# Design review: a minibinder for a Roseovarius DUF6455 family protein

The target was a DUF6455 family protein from Roseovarius.

Target sequence: MKPIGSQCRHYWLLQDMAKATQVDLARAFREGRISTQEWAGMVGRCRACSWPDGCQSWLRRTPGPRHIPARCCNRARLALLKIEEELDCT

Starting binder: SEERKKRAIKMAERYYKELASEGTMTKKELLEMVLEMARMVKNKKNPLMEVFLAAAIDLIEKMPD

A model of the two together, with the target as the first chain:
Amino acid sequence: MKPIGSQCRHYWLLQDMAKATQVDLARAFREGRISTQEWAGMVGRCRACSWPDGCQSWLRRTPGPRHIPARCCNRARLALLKIEEELDCT
Amino acid sequence: SEERKKRAIKMAERYYKELASEGTMTKKELLEMVLEMARMVKNKKNPLMEVFLAAAIDLIEKMPD
């Protein structure tokens, strides 16, 4: 019965992670690549994550654009959204 | 369409070479991520992403452990 993380904290961790890995979540939503339910699912997954302090430290340590870290629980969805945007531009 | 498929393959090659050079993910971690991505697109019609992911899997499987 471990508490999940707060919605506010994990909403901003997700936004910061997307920004750091060059994923534009707002654009993905506008273009229909992610639904409201899928976005909420990403936040929920992040709230249950076993690595929230590590995520925060990773975001502080590495400036500039980076590839998604393996420990991020949303790694596959974020990578998919980034690649989908790049494929549409080619 | 064939030119777009060739670009998708080259993009996969560049993307995973960049990941390998950073050293942030092992071969096992990379494969796990790509397989998760493949499951996410299984029920979506995205033929270029399918080409990308197939190329990525082939490339990763050839990486040294």

All structures and binding changes here come from a model's predictions for each variant, not from measurement.

## Round 1

Binder Arg4, which grazed target Leu87 and Thr90, went to His. So did Glu18, which hydrogen-bonded to and rested against target His67. After these changes, the binder was predicted to bind more loosely. His4 had no stable contact and His18 only brushed His67, so the weakened contact with that ring was the likelier cost.

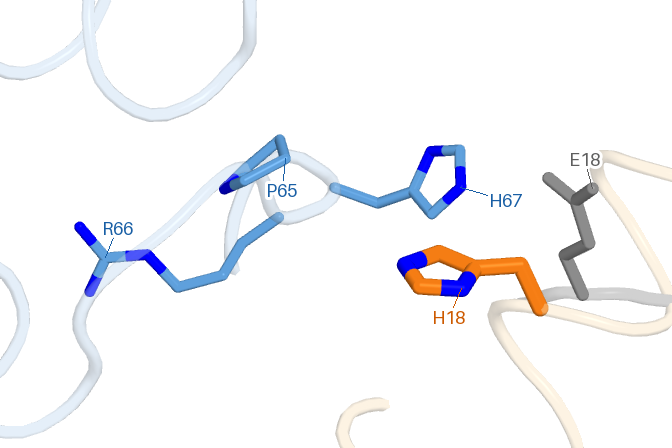
Glu18 to His near target Pro65, Arg66 and His67, with the old side chain gray, the new one orange and target residues blue. Only one of the repeated predictions is pictured each time, with dashes for its possible hydrogen bonds; the discussion ignores those that don't recur across predictions.

## Round 2

The changes were Ala8 to Tyr, Leu19 to Arg and Met37 to Arg. Ala8 had grazed target Leu87, Leu19 had touched target His67, and Met37 had covered target Ala76, Ala79 and Leu80. Against the working design, predicted binding was far weaker. The variant could not be placed reliably, leaving its contacts unknown. Forcing a charge onto the nonpolar patch under Met37 was one plausible cause.

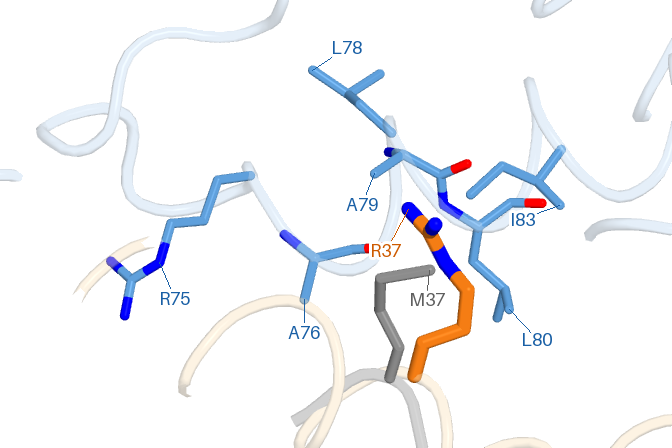
Met37 to Arg, laid onto the earlier pose, with target Ala76, Ala79, Leu80 and Ile83.

## Round 3

Glu32, just within reach of target Arg75, became Arg, and Val41, against target Leu80, became Ile. The modelled hold was about as firm as the working design's. Ile41 kept the Leu80 contact, suggesting room for one more carbon. Arg32 put a like charge near Arg75, and binder Glu36 left target Ala76, without evident net cost.

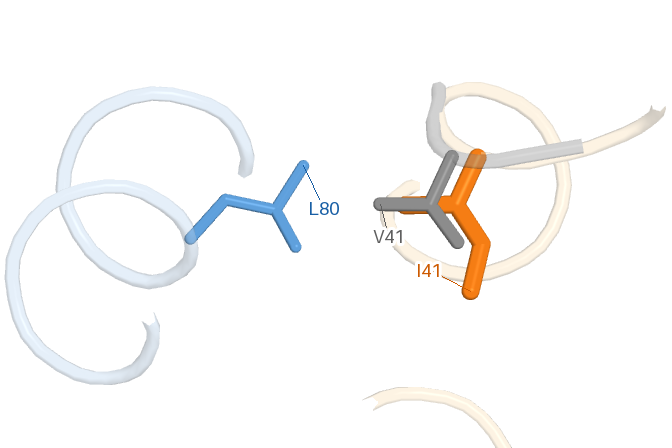
Val41 to Ile beside target Leu80.

## Round 4

Glu18 to Asp shortened the hydrogen-bond partner of target His67, and Met25 to Leu altered a loop residue lying on target Ala70. The pair reduced predicted affinity. Leu25 still met Ala70, but Asp18 scarcely reached His67, suggesting that charge without length was insufficient. Binder Glu29 and Met49 also lost target Ala70 and Leu87, respectively.

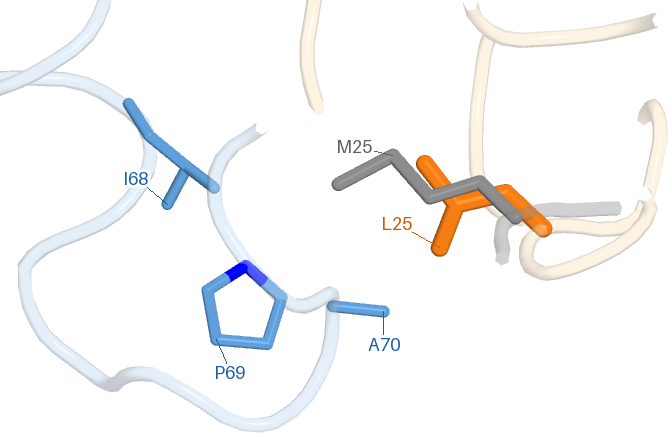
Met25 to Leu beside target Ile68, Pro69 and Ala70.

## Round 5

Glu18 to Ala and Glu22 to Arg replaced neighbors of target His67, while Glu29 to Arg replaced a contact with target Ala70. Carrying these, the binder was expected to be far weaker than the working design. Arg22 still lay against His67, but Ala18 and Arg29 hardly reached their partners. Lost packing may have combined with a poorer charge match to this arginine-bearing surface.

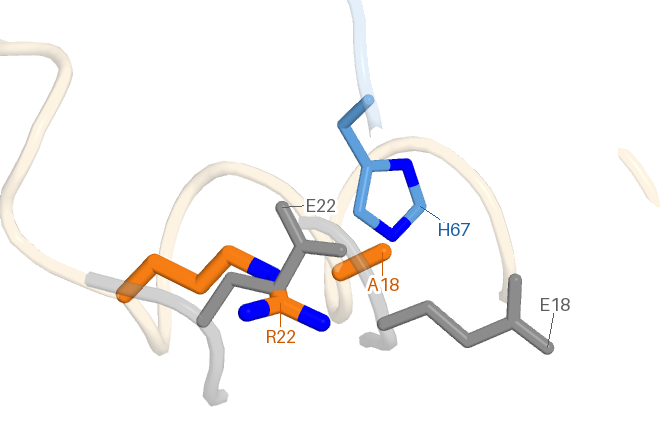
Glu22 to Arg and Glu18 to Ala around target His67.

## Round 6

Tyr15, against target His67 and Ile83, became Phe. Met33, against target Arg75 and Ala76, became Glu, and Arg39, without a lasting contact, became Lys. Afterward, the binder was predicted to bind more loosely.

The pose shifted, with Phe15 on target Ala79 and Ile83, and Glu33 on Ala76 alone. Binder Leu19, Met25 and Glu29 came off the target's His67 to Ala70 loop. That loss may have outweighed gains elsewhere, including hydrogen bonds to the target backbone at Arg33 and Thr90.

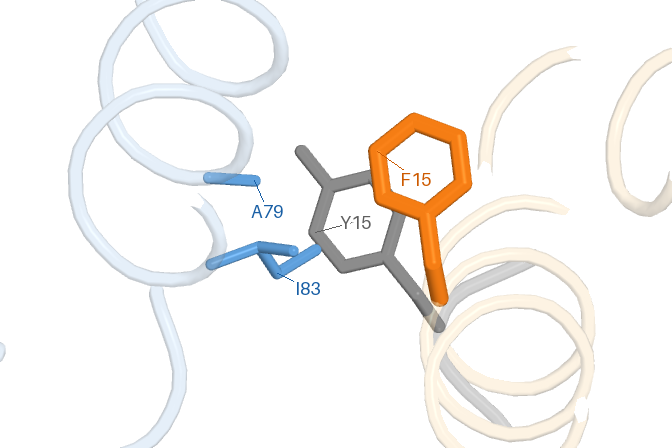
Tyr15 to Phe with target Ala79 and Ile83, the old binder laid onto the new pose.

## Round 7

The changes were Met11 to Ile, Met40 to Leu and Ile57 to Arg. Met11 had touched target Glu86 and Leu87, Met40 had spanned target Ala76, Arg77 and Leu80, and Ile57 had no stable contact. Compared with the working design, predicted binding was tighter, and all three changes were carried forward.

Leu40 kept the same partners, Ile11 kept Glu86, and Arg57 stayed off the target. Binder Arg7 gained hydrogen bonds to the backbone of target Glu86 and Cys89, while Glu36 left target Ala76. Branched side chains, less flexible than methionine, may have settled the interface, but no change was tested alone.

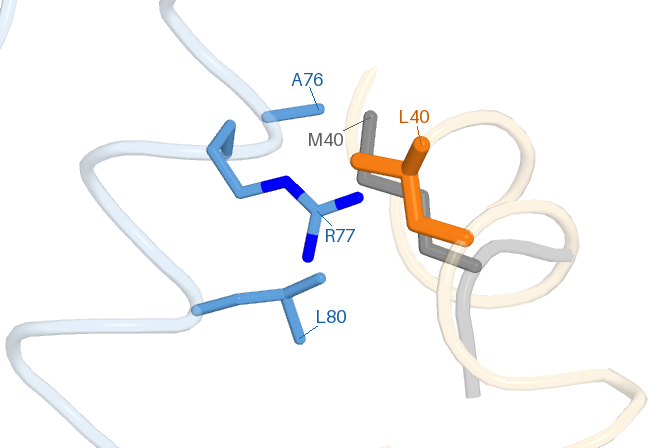
Met40 to Leu with target Ala76, Arg77 and Leu80.

## Round 8

Leu19, on target His67, became Asn, and Leu40, on target Ala76, Arg77 and Leu80, became Phe. Met49, which reached from helix 3 to target Leu80, Ile83, Glu84 and Leu87, became Gln. The computed hold was far looser than the working design's.

Asn19 and Phe40 kept their partners. Gln49 hydrogen-bonded to Glu84 but abandoned its nonpolar neighbors, probably a poor trade. Binder Arg7 also lost its bonds to the backbone of target Glu86 and Cys89, though new contacts formed nearby.

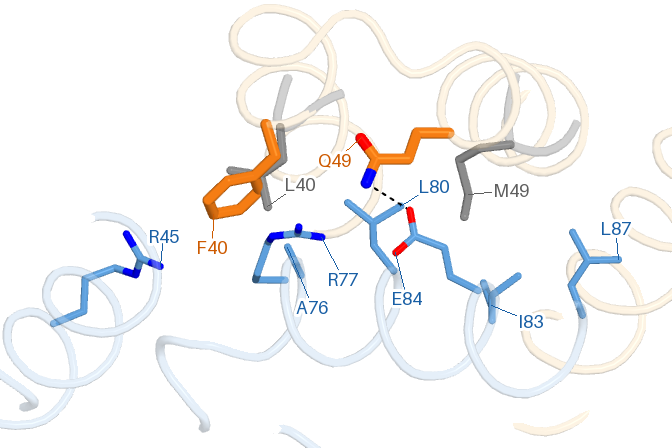
Leu40 to Phe and Met49 to Gln with target Ala76, Arg77, Leu80, Ile83, Glu84 and Leu87.

## Round 9

Ile11, against target Glu86, became Thr, and Glu32, now salt-bridged to target Arg75, became Lys. The pair was roughly neutral for predicted affinity and was not kept. Thr11 moved to target Leu87, Lys32 faced a like charge, and binder Arg7 lost backbone hydrogen bonds. New packing of Ala8 on target Leu87 and Met33 on target Ala79 may have compensated.

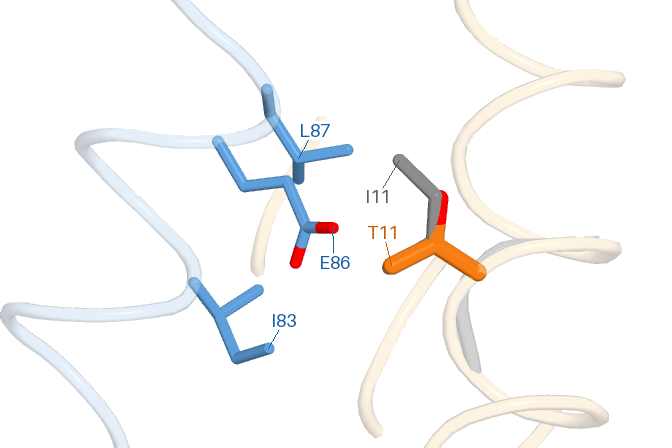
Ile11 to Thr with target Ile83, Glu86 and Leu87.

## Round 10

Leu40, on target Ala76, Arg77 and Leu80, became Gln. Asn46 to Lys and Leu48 to Tyr replaced residues that skimmed target Glu84 and Leu87, respectively. With these changes, expected binding matched that of the working design, which stayed in place. Gln40 retained only Leu80, Tyr48 remained marginal, and binder Lys44 lost its salt bridge to target Glu38. A new bridge from Lys46 to Glu84 possibly offset the losses.

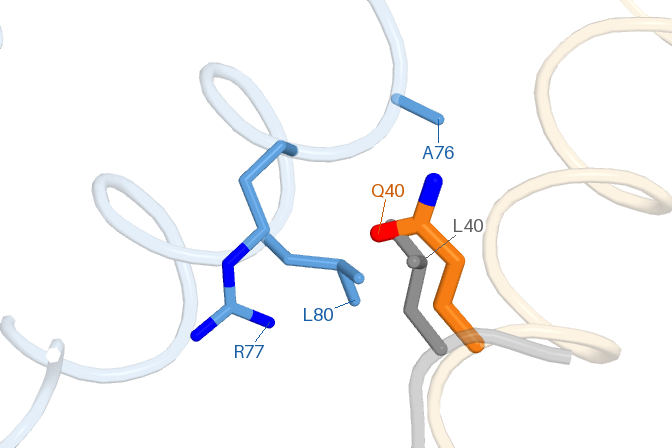
Leu40 to Gln with target Ala76, Arg77 and Leu80.

## Round 11

Met25, on target Ile68 and Ala70, became Ile. Met37, on target Ala76, Ala79 and Leu80, became Val, and Val41, also on Leu80, became Trp. After these changes, the binder was predicted to bind much more loosely.

Ile25 and binder Glu29 let go of the target loop, Val37 lost Ala79, and Trp41 still touched only Leu80. Contacts at the target's C-terminal end also rearranged. The shorter side chains probably lacked methionine's reach, and tryptophan's bulk may have added strain.

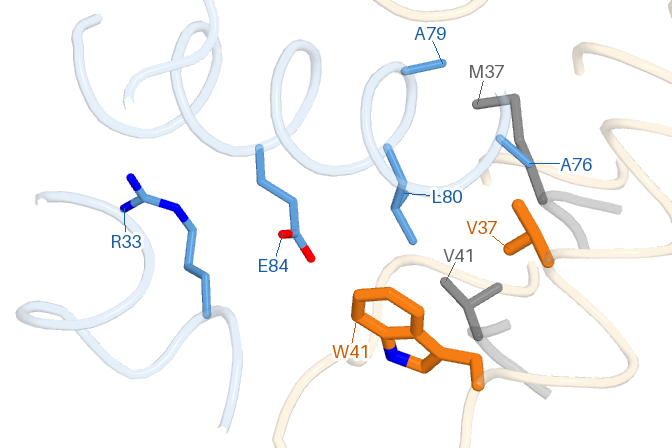
Met37 to Val and Val41 to Trp with target Arg33, Ala76, Ala79, Leu80 and Glu84.

## Round 12

Arg7, hydrogen-bonded to the backbone of target Glu86, Leu87 and Cys89, became Pro. Glu32 to Lys and Met33 to Gln replaced a salt bridge and a packing contact with target Arg75. The variant and the working design were computed to bind about equally, so nothing was carried forward. Pro7 rested on target Thr90, Lys32 and Gln33 made little or no contact, and binder Glu36 lost its Arg75 bridge. The contacts did not explain this tolerance.

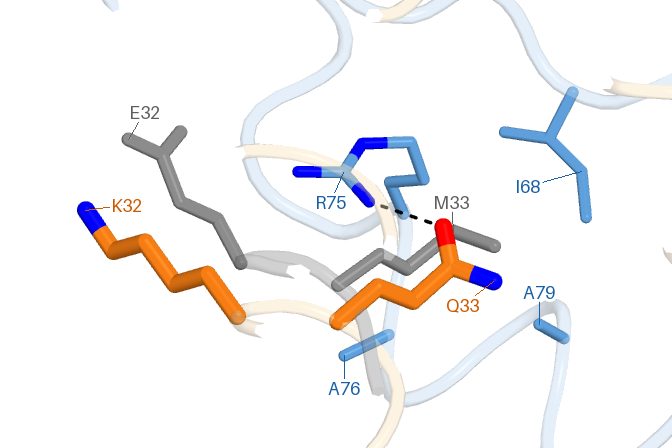
Met33 to Gln and Glu32 to Lys with target Ile68, Arg75, Ala76 and Ala79.

## Round 13

Glu22, grazing target His67, became Gln, and Thr24, grazing target Ile68 and Ala70, became Met. Glu36, bridged to target Arg75, became Asp. The predicted hold was neither clearly firmer nor looser, and the working design stood. Gln22 and Met24 stayed peripheral. Asp36 kept its bridge while binder Glu32 lost its own, suggesting that Arg75 did not need both acids.

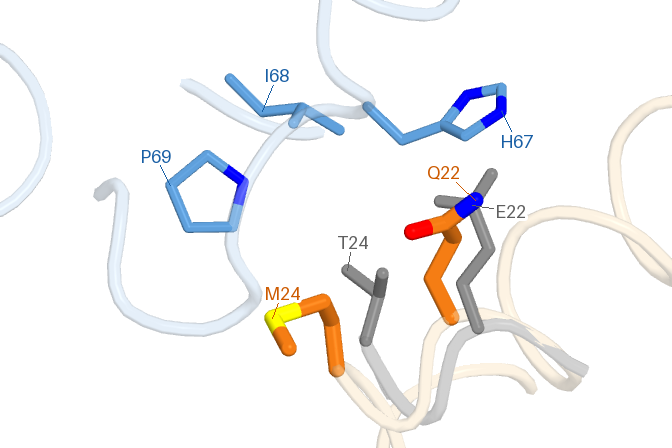
Thr24 to Met and Glu22 to Gln near target His67, Ile68 and Pro69.

## Round 14

The changes were Tyr15 to Phe, Thr24 to Val and Met33 to Leu. Tyr15 had touched target His67 and Ile83, Thr24 had skimmed the target loop, and Met33 had rested on target Arg75. The set was about neutral for modelled affinity and was not adopted.

Leu33 added target Ala76 and Val24 met His67, but Phe15 only brushed Ile83. Binder Glu18 lost its His67 hydrogen bond, and Glu32 its Arg75 bridge. Gains and losses may have cancelled.

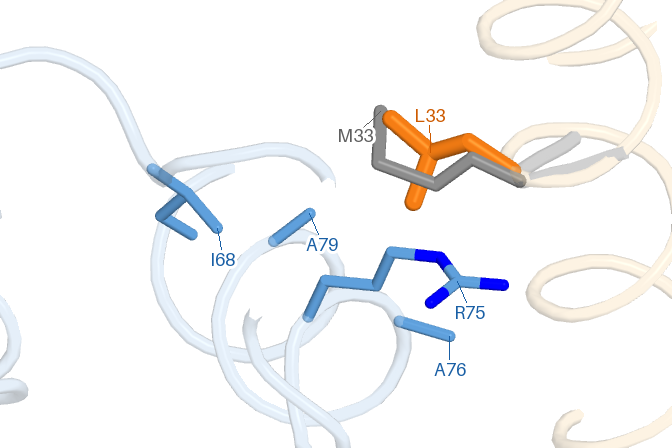
Met33 to Leu with target Ile68, Arg75, Ala76 and Ala79.

## Round 15

Tyr16, without a stable target contact, became Phe, and Met33, against target Arg75, became Leu. Carrying both, the binder was predicted to be stronger than the working design and replaced it. Leu33 lay on target Arg75 and Ala76, this time without losses elsewhere. That packing was a plausible reason, although Phe16, still off the target, could have helped through the binder's fold.

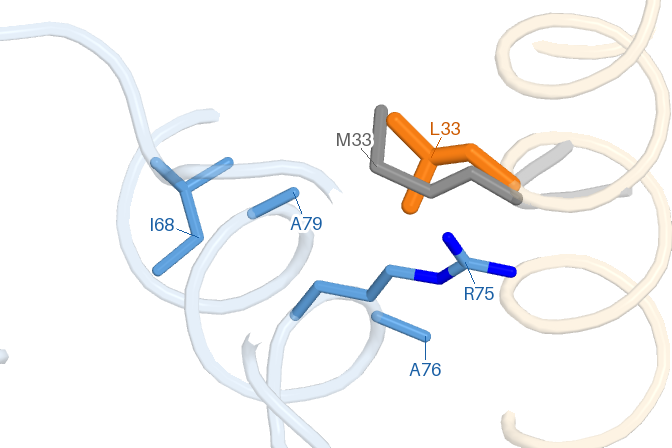
Met33 to Leu beside target Ile68, Arg75, Ala76 and Ala79.

## Round 16

Arg4, which skimmed target Leu87, Asp88 and Thr90, became Met. Glu32, bridged to target Arg75, became Lys, and Leu33, on target Arg75 and Ala76, became Trp. After these changes, predicted binding was far looser.

Met4 touched Thr90, and Lys32 sat near the like charge of Arg75. Trp33 added target Ile68 and Ala79 and hydrogen-bonded to the Arg75 backbone, but binder Met25 and Met37 lost Ile68 and Ala79, and Glu29 lost target Ala70. Since Lys32 had appeared in neutral variants, crowding by tryptophan was the likelier cause.

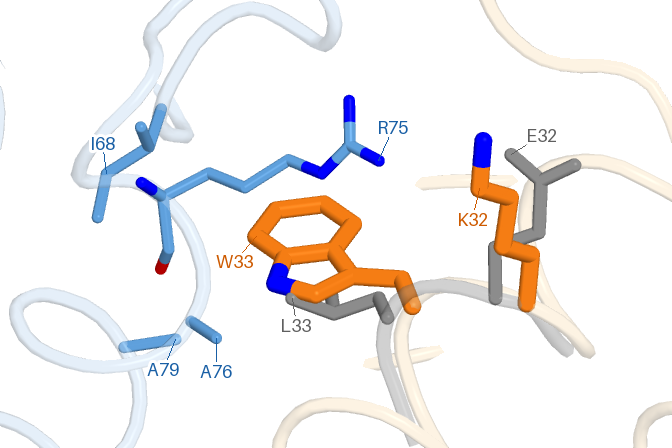
Leu33 to Trp and Glu32 to Lys with target Ile68, Arg75, Ala76 and Ala79.

## The final design

The best design came from round 15 and carried Met11 to Ile, Tyr16 to Phe, Met33 to Leu, Met40 to Leu and Ile57 to Arg. Its predicted binding was far better than the starting binder's, with a confidently modelled interface.

Final binder: SEERKKRAIKIAERYFKELASEGTMTKKELLELVLEMARLVKNKKNPLMEVFLAAARDLIEKMPD

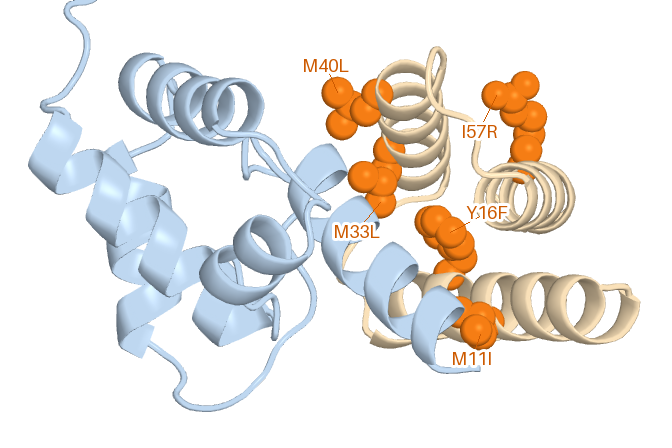
The final complex, with the target pale blue, the binder pale orange and side chains that differ from the start as orange spheres.

## What the predictions favored

The predictions favored moderately sized nonpolar side chains along the target helix from Arg75 to Leu87. Binder Leu33, Met37, Leu40 and Val41 covered the patch around target Ala76 and Leu80, while Tyr15, Met49 and Phe52 gathered around target Ile83. Ile11 touched target Glu86.

At the target's His67 to Ala70 loop, they favored reach, supplied by binder Glu18, Leu19, Met25 and Glu29. Every variant replacing Glu18 fared worse, although its hydrogen bond was absent from the final design.

Polar contacts at the rim appeared more negotiable. Binder Arg7 and Arg14 engaged target Glu86, Glu32 and Glu36 bridged target Arg75, and Lys44 bridged target Glu38. Arg14 was never varied, but each of the other links was lost in some neutral variant.

Because changes always came in groups, these preferences remain inferences. The predictions argued against shortening binder position 18, charging or shortening 37, making 49 polar, or placing tryptophan at 33 or 41.